# How a nanobody meets a lysine-centred patch on an anti-sigma factor antagonist

Q: What is the most distinctive feature of this site?

A: A lysine near the end of a helix, with greasy residues and charged ones close by. The target is an anti-sigma factor antagonist from Micromonosporaceae, a kind of protein that helps control bacterial transcription by binding anti-sigma factors. The binder is a nanobody. Every structure and every binding outcome below is computed; none has been measured.

Target sequence: MELLLSSEQGHDCTIVAVTGDLDLSTSHQLRRRLQTAIEEGARQVVVDLGGVGFMDSSALGMLVVTFKQLRNLGGRLCLAAPRGITRTVIEITAVDKAIDVYDTVAEAEASAAGR

Starting nanobody: QVQLQESGGGLVQAGGSLRLSCAASGGTSSLVAMAWFRQAPGKAREFAAGILIIIGFTDYEDSVKGRFTISRDNAKNTMYLQMNSLKPEDTAVYYCAAMSRSGKPRIDEESSYDYWGKGTQVTVSS

Backbone model:
Amino acid sequence: MELLLSSEQGHDCTIVAVTGDLDLSTSHQLRRRLQTAIEEGARQVVVDLGGVGFMDSSALGMLVVTFKQLRNLGGRLCLAAPRGITRTVIEITAVDKAIDVYDTVAEAEASAAGR
Amino acid sequence: QVQLQESGGGLVQAGGSLRLSCAASGGTSSLVAMAWFRQAPGKAREFAAGILIIIGFTDYEDSVKGRFTISRDNAKNTMYLQMNSLKPEDTAVYYCAAMSRSGKPRIDEESSYDYWGKGTQVTVSS
Repeated sequence: MELLLSSEQGHDCTIVAVTGDLDLSTSHQLRRRLQTAIEEGARQVVVDLGGVGFMDSSALGMLVVTFKQLRNLGGRLCLAAPRGITRTVIEITAVDKAIDVYDTVAEAEASAAGR
Repeated sequence: QVQLQESGGGLVQAGGSLRLSCAASGGTSSLVAMAWFRQAPGKAREFAAGILIIIGFTDYEDSVKGRFTISRDNAKNTMYLQMNSLKPEDTAVYYCAAMSRSGKPRIDEESSYDYWGKGTQVTVSS
């Protein structure tokens, strides 16, 4: 059905938490939330995947586009807390060779500190 | 054992175009990324462009961005580099490289790539 999305301001980053399945039918909801954050000035963005039970290639494609957008603006997108099948999809596709992936949100926040 | 064969290099005038090809064979199902690296005379080999095979993510070194386009034909196991608006500083040996699942952390790092072609010379005259 729908994603549950929330945004929080960290000291040096914006954290967008996602709960639900990320697939062709839902990924546009996360894309819109990320675009809103960027329009509002976010440049260091952490996508918290801890609540994501399933992720397909359409969602990865959207995250990749957003990653490139943020990099072009001098910012950064990283992923945090993927679990189960979501972690496997990231590893099989080798997205972790292009986008930084952290085991926890705290680690992702720490990587943004001192920017 | 993955084997990579580059082709399409040559001599071209500044402002011209070339298209490089890299055919991959032997055990290619283990590959997760492919890339082009280039080595100018007297310089270290450097990343030019890369592609993640499954999702088609592409990345480019800043000096070629907008001029070079990497692509892949999955049916032919062939990667391409379309090089437009060539400049004399693009003169280099261009190497095809491929990364297996057990490779290194970054698509743009030379040490991440397990398989390498012999290279093809690109020469851009002024």

Q: How does the starting design sit on it?

A: Residues are counted straight along each chain, not by an antibody scheme. The lysine is target Lys97, which meets Met99, Lys104 and Ile107 in the binder's CDR3. In CDR2, binder Leu52, Ile54, Ile55 and Phe57 cover mostly hydrophobic target residues, while Asp59 forms a salt bridge with target Arg71. Binder Arg106 pairs with target Asp100. This is the first working design, and each variant is compared with the working design of its moment.

## The greasy face of CDR2

Q: What does p.Ile55Val do, in the middle of CDR2?

A: It is a poorer predicted binder, so the working design stays as it is. Ile55 rests against target Thr93 and Val95. The modelled pose of the variant is too uncertain to show what Val55 touches. Valine is smaller, so a likely reason is that it offers less hydrophobic surface to this patch.

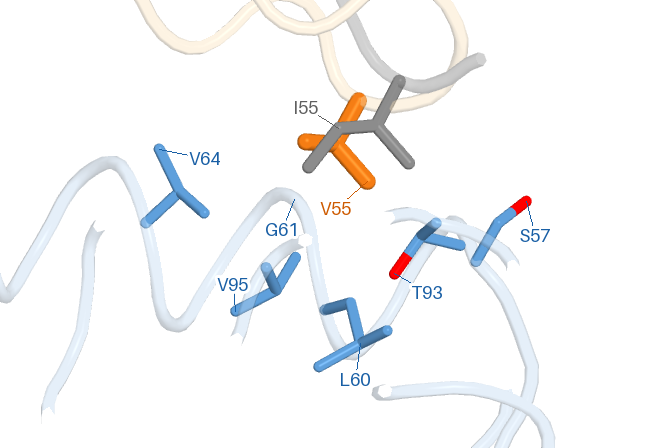
Close-up of p.Ile55Val, with target Val64, Thr93 and Val95 among the residues drawn. Dashes in these pictures mark polar contacts in a single prediction; the discussion ignores those that don't recur across predictions.

Q: And p.Phe57Leu, two residues further along?

A: Predicted binding is reduced, and Phe57 is kept. Its ring lies against target Val64, Phe67, Lys68 and Ala98. No trustworthy contacts can be read for Leu57. Leucine is still hydrophobic but lacks the aromatic ring, which may be what this patch misses.

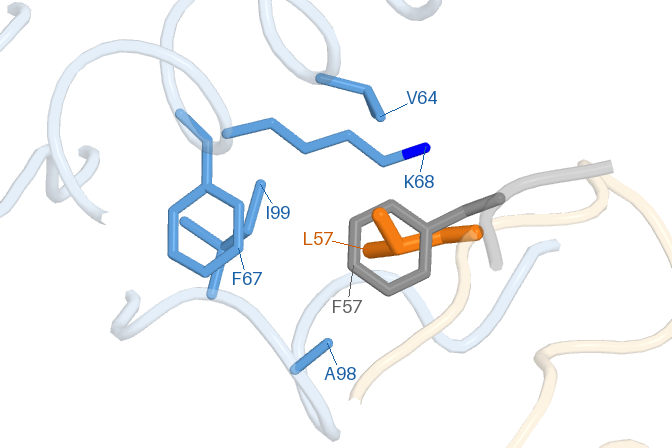
Close-up of p.Phe57Leu, with target Val64, Phe67, Lys68, Ala98 and Ile99 drawn.

Q: What if p.Val32Ile in CDR1 is combined with p.Ile54Lys and p.Phe57His in CDR2?

A: Predicted affinity decreases sharply, and none of the three replacements is carried forward. Before the change, Val32 touches target Ala94, Ile54 covers Ile92 and Thr93, and Phe57 fills its usual patch. The new pose is not reliable enough to show any replacement contacts. Placing a charged lysine and a more polar histidine where hydrophobic side chains sat probably hurts, but the shares of the three cannot be separated.

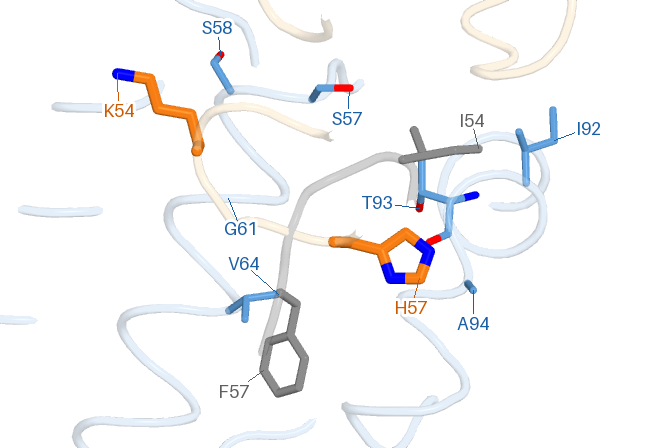
Close-up of p.Phe57His and p.Ile54Lys, with target Val64, Ile92, Thr93 and Ala94 among the residues drawn.

## CDR3 around Lys97 and Asp100

Q: How does the trio p.Arg101Ser, p.Pro105Ala and p.Arg106Lys fare?

A: This variant is a better predicted binder and becomes the working design. Arg101 gives up a hydrogen bond to the backbone of target Ile92, and Ser101 has no lasting contact. Ala105 only grazes Lys97, much as Pro105 grazed Asp96 and Lys97. Lys106 keeps the salt bridge with target Asp100, now bonds to the backbone of Asp96 instead of Ala98, and lies against Lys97. A backbone hydrogen bond to Lys97 passes from binder Lys104 to Gly103. Keeping a positive charge opposite Asp100 plausibly helps, though the gain belongs to the group.

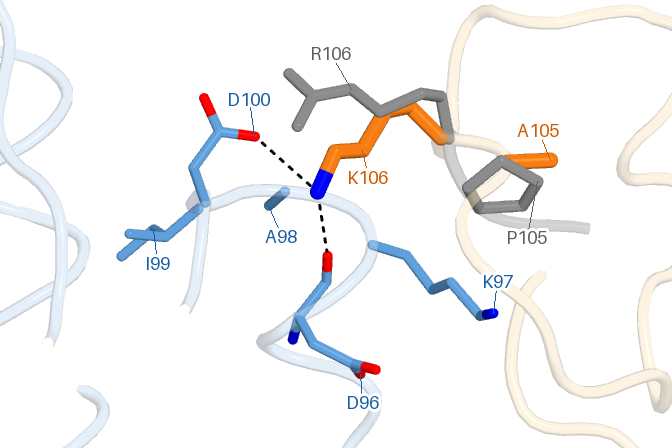
Close-up of p.Arg106Lys and p.Pro105Ala, with target Asp96, Lys97, Ala98, Ile99 and Asp100 drawn.

Q: What follows from p.Ser101Tyr, p.Lys106Asp and p.Ile107Gln together?

A: The variant is a much poorer predicted binder, and the working design is retained. Ser101 had no lasting target contact to lose, but Lys106 had its salt bridge with Asp100 and Ile107 a backbone-to-backbone hydrogen bond with Lys97. The new pose is too doubtful to say what survives. Aspartate at 106 would put a negative charge near target Asp96 and Asp100, a likely source of repulsion, although the other two replacements may contribute.

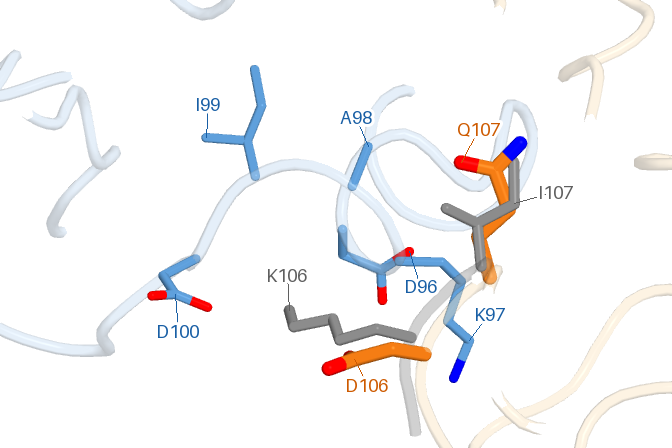
Close-up of p.Lys106Asp and p.Ile107Gln, with target Asp96, Lys97, Ala98, Ile99 and Asp100 drawn.

Q: Do p.Leu52Ile in CDR2 and p.Ser101Glu and p.Ile107Leu in CDR3 work together?

A: Predicted binding is greatly reduced, and all three are dropped. In the working design, Leu52 touches target Ala94 and Ile107 holds its backbone bond with Lys97, while Ser101 makes no steady contact. The variant's pose cannot be trusted for detail. Two of the swaps exchange one hydrophobic residue for another and the third adds a negative charge, but the contacts do not show which matters.

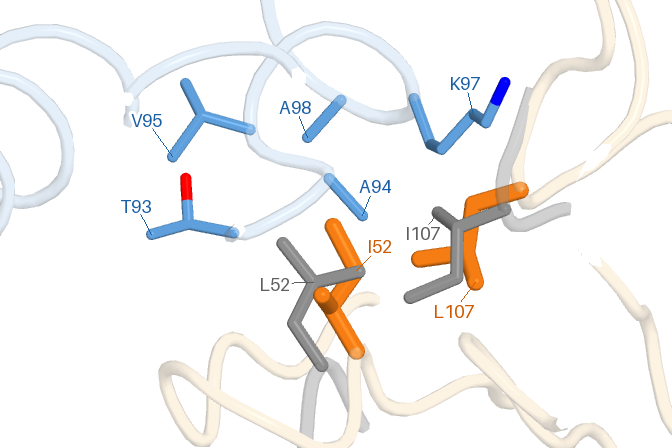
Close-up of p.Leu52Ile and p.Ile107Leu, with target Thr93, Ala94, Val95, Lys97 and Ala98 drawn.

Q: What does p.Asp108Ser change, further along CDR3?

A: Predicted affinity increases, and Ser108 joins the working design. Neither Asp108 nor Ser108 has a steady contact with the target, so nothing at the position itself explains the result. Elsewhere, binder Ile55 now reaches target Val95, and Thr58 adds a second hydrogen bond to Lys68 beside its backbone one. These shifts may contribute, but how they follow from the replacement is unclear.

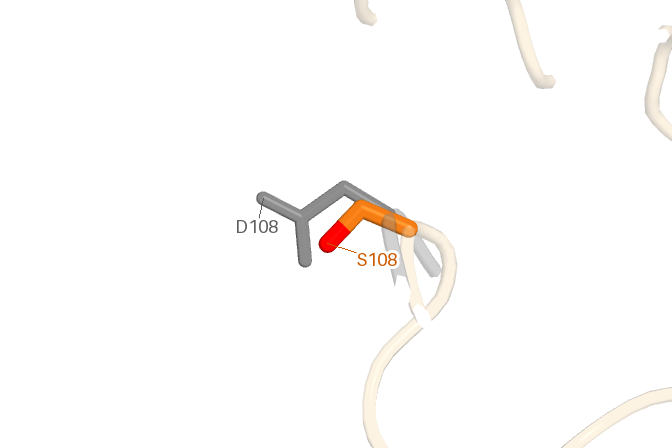
Close-up of p.Asp108Ser, with no target residue close enough to be drawn.

## CDR2 beside Arg71 and Lys68

Q: What happens with p.Asp59Lys, at the far end of CDR2?

A: It is a much poorer predicted binder, and Asp59 stays. Asp59 makes a salt bridge with target Arg71; Lys59 instead sets a positive charge near that positive arginine. Losing an attraction and gaining a repulsion is a natural explanation, all the more because binder Lys65 already lies close to Arg71.

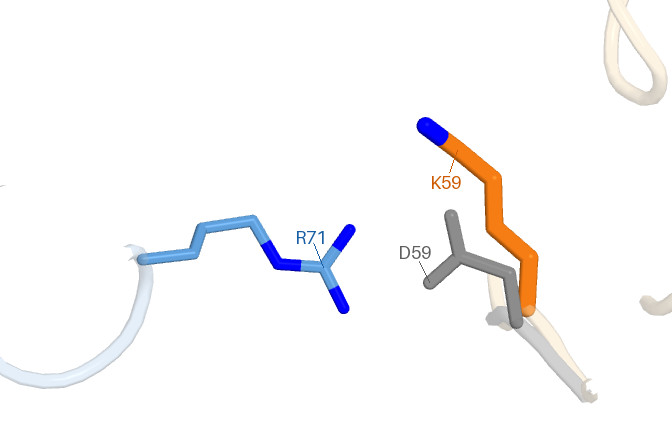
Close-up of p.Asp59Lys, with target Arg71 drawn.

Q: Can p.Leu52Ile, p.Thr58Ser and p.Gly103Ser be made together?

A: They give a poorer predicted binder, so the working design does not change. Most contacts persist: Ile52 still meets target Ala94, and the backbones of Ser58 and Ser103 still bond to Lys68 and Lys97. What disappears is the second hydrogen bond from residue 58 to Lys68. That loss may play a part, but the contacts do not settle the matter, and the replacements are not tested singly here.

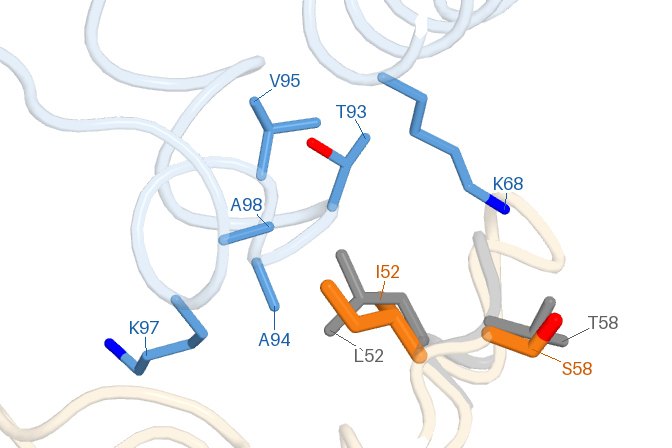
Close-up of p.Leu52Ile and p.Thr58Ser, with target Lys68, Ala94, Val95 and Lys97 among the residues drawn.

Q: What of p.Leu52Ile, this time with p.Ile54Ala and p.Gly103Pro?

A: Predicted binding is reduced, and the trio is set aside. Ile52 touches Lys97 as well as Ala94, and binder Ala105 now leans on Lys97 too. Against that, Ala54 keeps Thr93 but loses Ile92, Pro103 loses the backbone bond to Lys97, and Thr58 loses its second bond to Lys68. Alanine's smaller side chain fits the lost Ile92 contact, but the overall result cannot be assigned to one replacement.

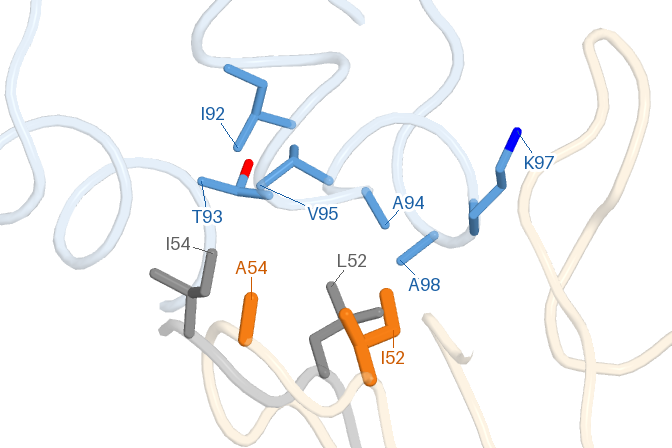
Close-up of p.Leu52Ile and p.Ile54Ala, with target Ile92, Thr93, Ala94 and Lys97 among the residues drawn.

## Gly103 and the neighbouring loops

Q: What does p.Gly103Gln do on its own?

A: The variant is a poorer predicted binder, and Gly103 remains. Its backbone hydrogen bond to target Lys97 is gone, and Gln103 comes only marginally near that lysine. Glutamine is far bulkier than glycine, so crowding may cost the bond, and its polar side chain makes no evident replacement for it.

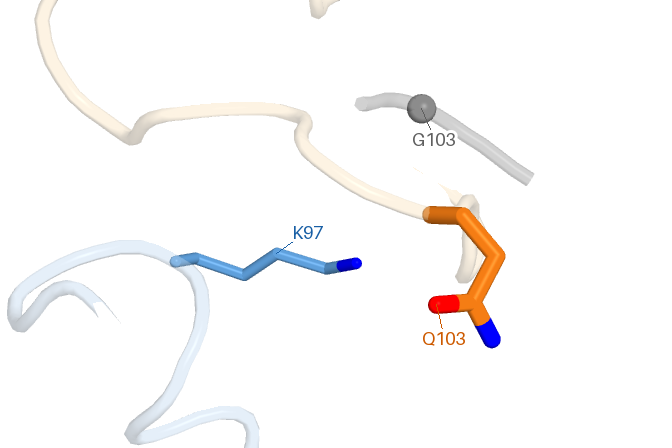
Close-up of p.Gly103Gln, the old binder laid onto the new pose, with target Lys97 drawn.

Q: How does p.Ala33Asn, in CDR1, compare?

A: Predicted affinity decreases, and the working design keeps Ala33. Neither residue has a steady target contact, so any effect is indirect. Binder Ile55 loses Val95, and Thr58 loses its second bond to Lys68. Asparagine is larger and more polar than alanine, which may disturb the loops nearby, but the contacts do not prove it.

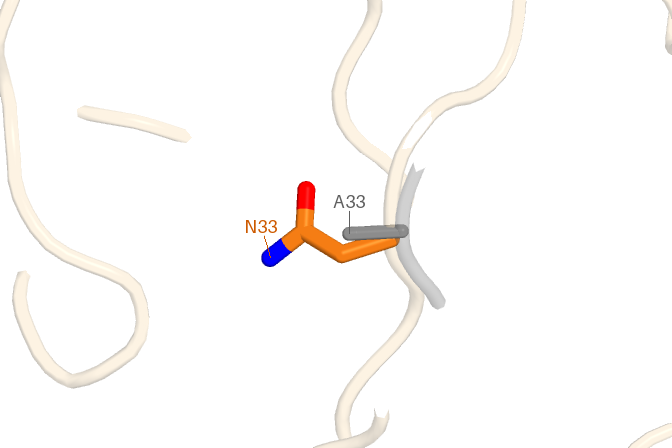
Close-up of p.Ala33Asn, with no target residue close enough to be drawn.

## Phe57 again

Q: Does p.Phe57Pro suit the patch by Phe67?

A: No: it is a much poorer predicted binder, and Phe57 is kept. The contacts with target Val64, Phe67, Lys68 and Ala98 give way to a single backbone hydrogen bond to Lys68. Neighbouring Thr58 loses both its bonds to Lys68 and gains only a contact with Ala98. As with leucine, the aromatic ring is missing, and its broad hydrophobic contact is probably hard to replace.

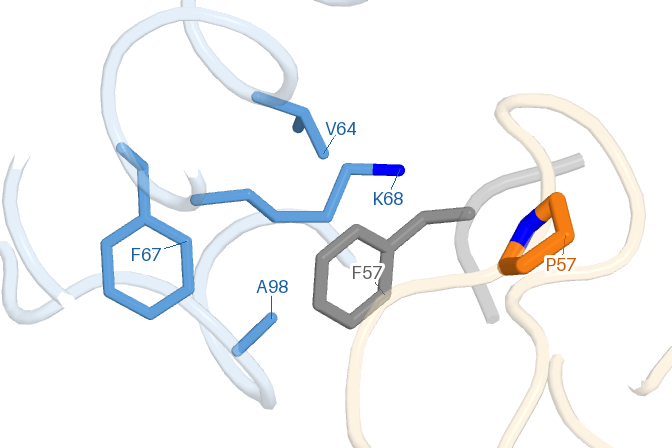
Close-up of p.Phe57Pro, with target Val64, Phe67, Lys68 and Ala98 drawn.

## CDR3 between Glu91 and Ala98

Q: What is the effect of p.Met99Ala, at the start of CDR3?

A: Predicted binding is much improved, and Ala99 enters the working design. Met99 rests on target Lys97, whereas Ala99 hardly reaches it. In exchange, binder Leu52 meets Lys97, and Ser102 touches Glu91 and Ala94. Thr58 loses its second bond to Lys68, and Gly103's backbone bond moves from Lys97 to Asp96. The smaller side chain may make room for these neighbours.

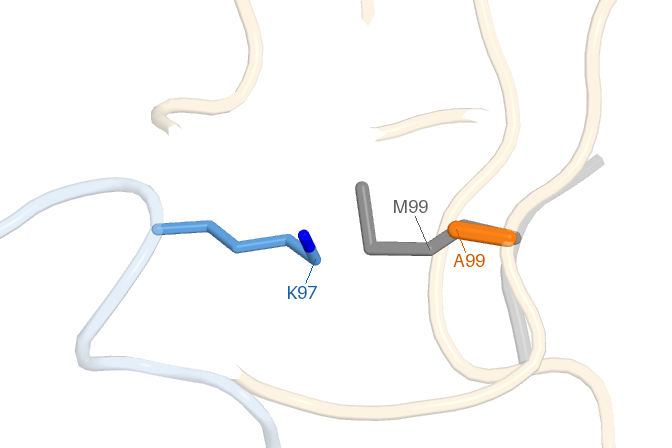
Close-up of p.Met99Ala, with target Lys97 drawn.

Q: What do p.Val32Met, p.Ser102Tyr and p.Ala105Ser bring?

A: Together they make a poorer predicted binder, and none is adopted. Met32 still touches target Ala94, and residue 105 keeps its backbone bond to Lys97. Tyr102 keeps Glu91 and gains a contact and a hydrogen bond with Asp96, but gives up Ala94, while Gly103 loses its backbone bond to Asp96. Tyrosine's bulk may disturb that stretch, but the group hides each replacement's share.

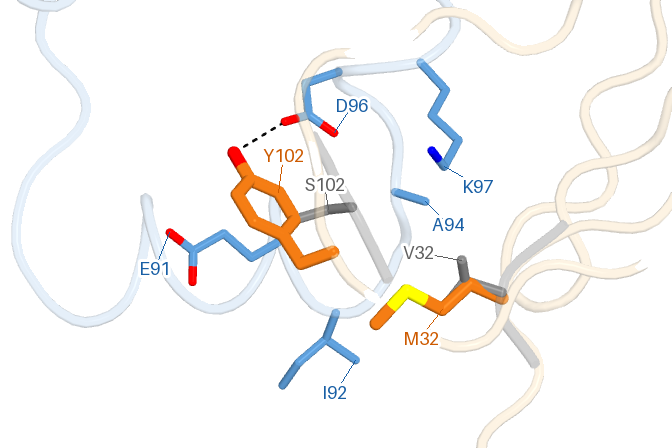
Close-up of p.Ser102Tyr and p.Val32Met, with target Glu91, Ala94, Asp96 and Lys97 among the residues drawn.

Q: Is there a place for a large ring in p.Ile107Trp?

A: Predicted binding is reduced, and Ile107 stays. Trp107 keeps the backbone bond with Lys97 and adds contacts with Lys97 and Ala98. Ala33 and Ser101 also gain contacts with Lys97, but Leu52 trades Lys97 for Val95, Ile55 loses Val95, and Ala105 loses its backbone bond to Lys97. Tryptophan's bulk may gain local contact at its neighbours' expense.

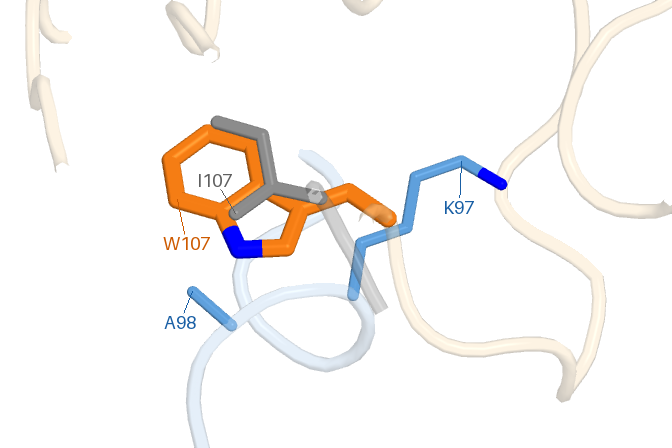
Close-up of p.Ile107Trp, with target Lys97 and Ala98 drawn.

## The design that emerges

Q: Which design is the overall best?

A: It is the working design carrying p.Met99Ala, p.Arg101Ser, p.Pro105Ala, p.Arg106Lys and p.Asp108Ser, a much better predicted binder than the starting nanobody.

Final nanobody: QVQLQESGGGLVQAGGSLRLSCAASGGTSSLVAMAWFRQAPGKAREFAAGILIIIGFTDYEDSVKGRFTISRDNAKNTMYLQMNSLKPEDTAVYYCAAASSSGKAKISEESSYDYWGKGTQVTVSS

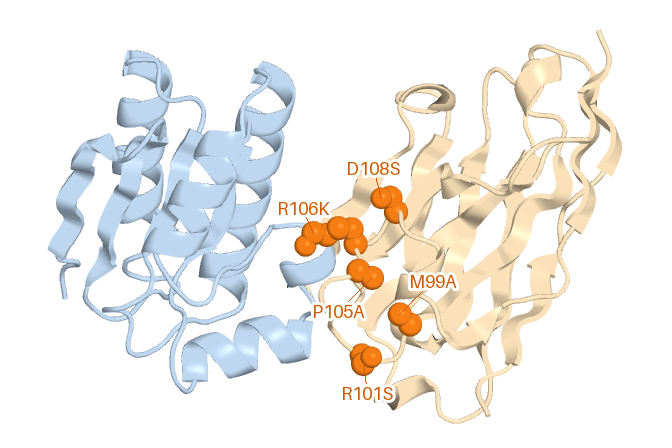
The whole final complex, target pale blue and binder pale orange, with the side chains that differ from the start as orange spheres.

## What this target wants from a binder

Q: Which positions carry the interface, and what does each need?

A: The predictions favor a hydrophobic CDR2 with an aromatic residue at 57, against target Val64, Phe67, Lys68 and Ala98; leucine and proline each do worse there alone. Isoleucine is favored over valine at 55. Leu52 and Ile54 also sit on the greasy patch, but their alternatives are tried only in groups. Position 59 wants a negative charge for Arg71. Position 106 appears to want a positive one near Asp100, though that rests on grouped replacements.

Q: What should be avoided?

A: The predictions speak against a positive charge at 59, and against bulk at 103 and 107, where glutamine and tryptophan each do worse alone. Small residues are favored at 99 and 33, and serine over aspartate at 108, although the contacts leave that last preference unexplained. Around Lys97, more contact at one residue is not enough: the favored CDR3 lets its neighbours, and its own backbone, reach the target too.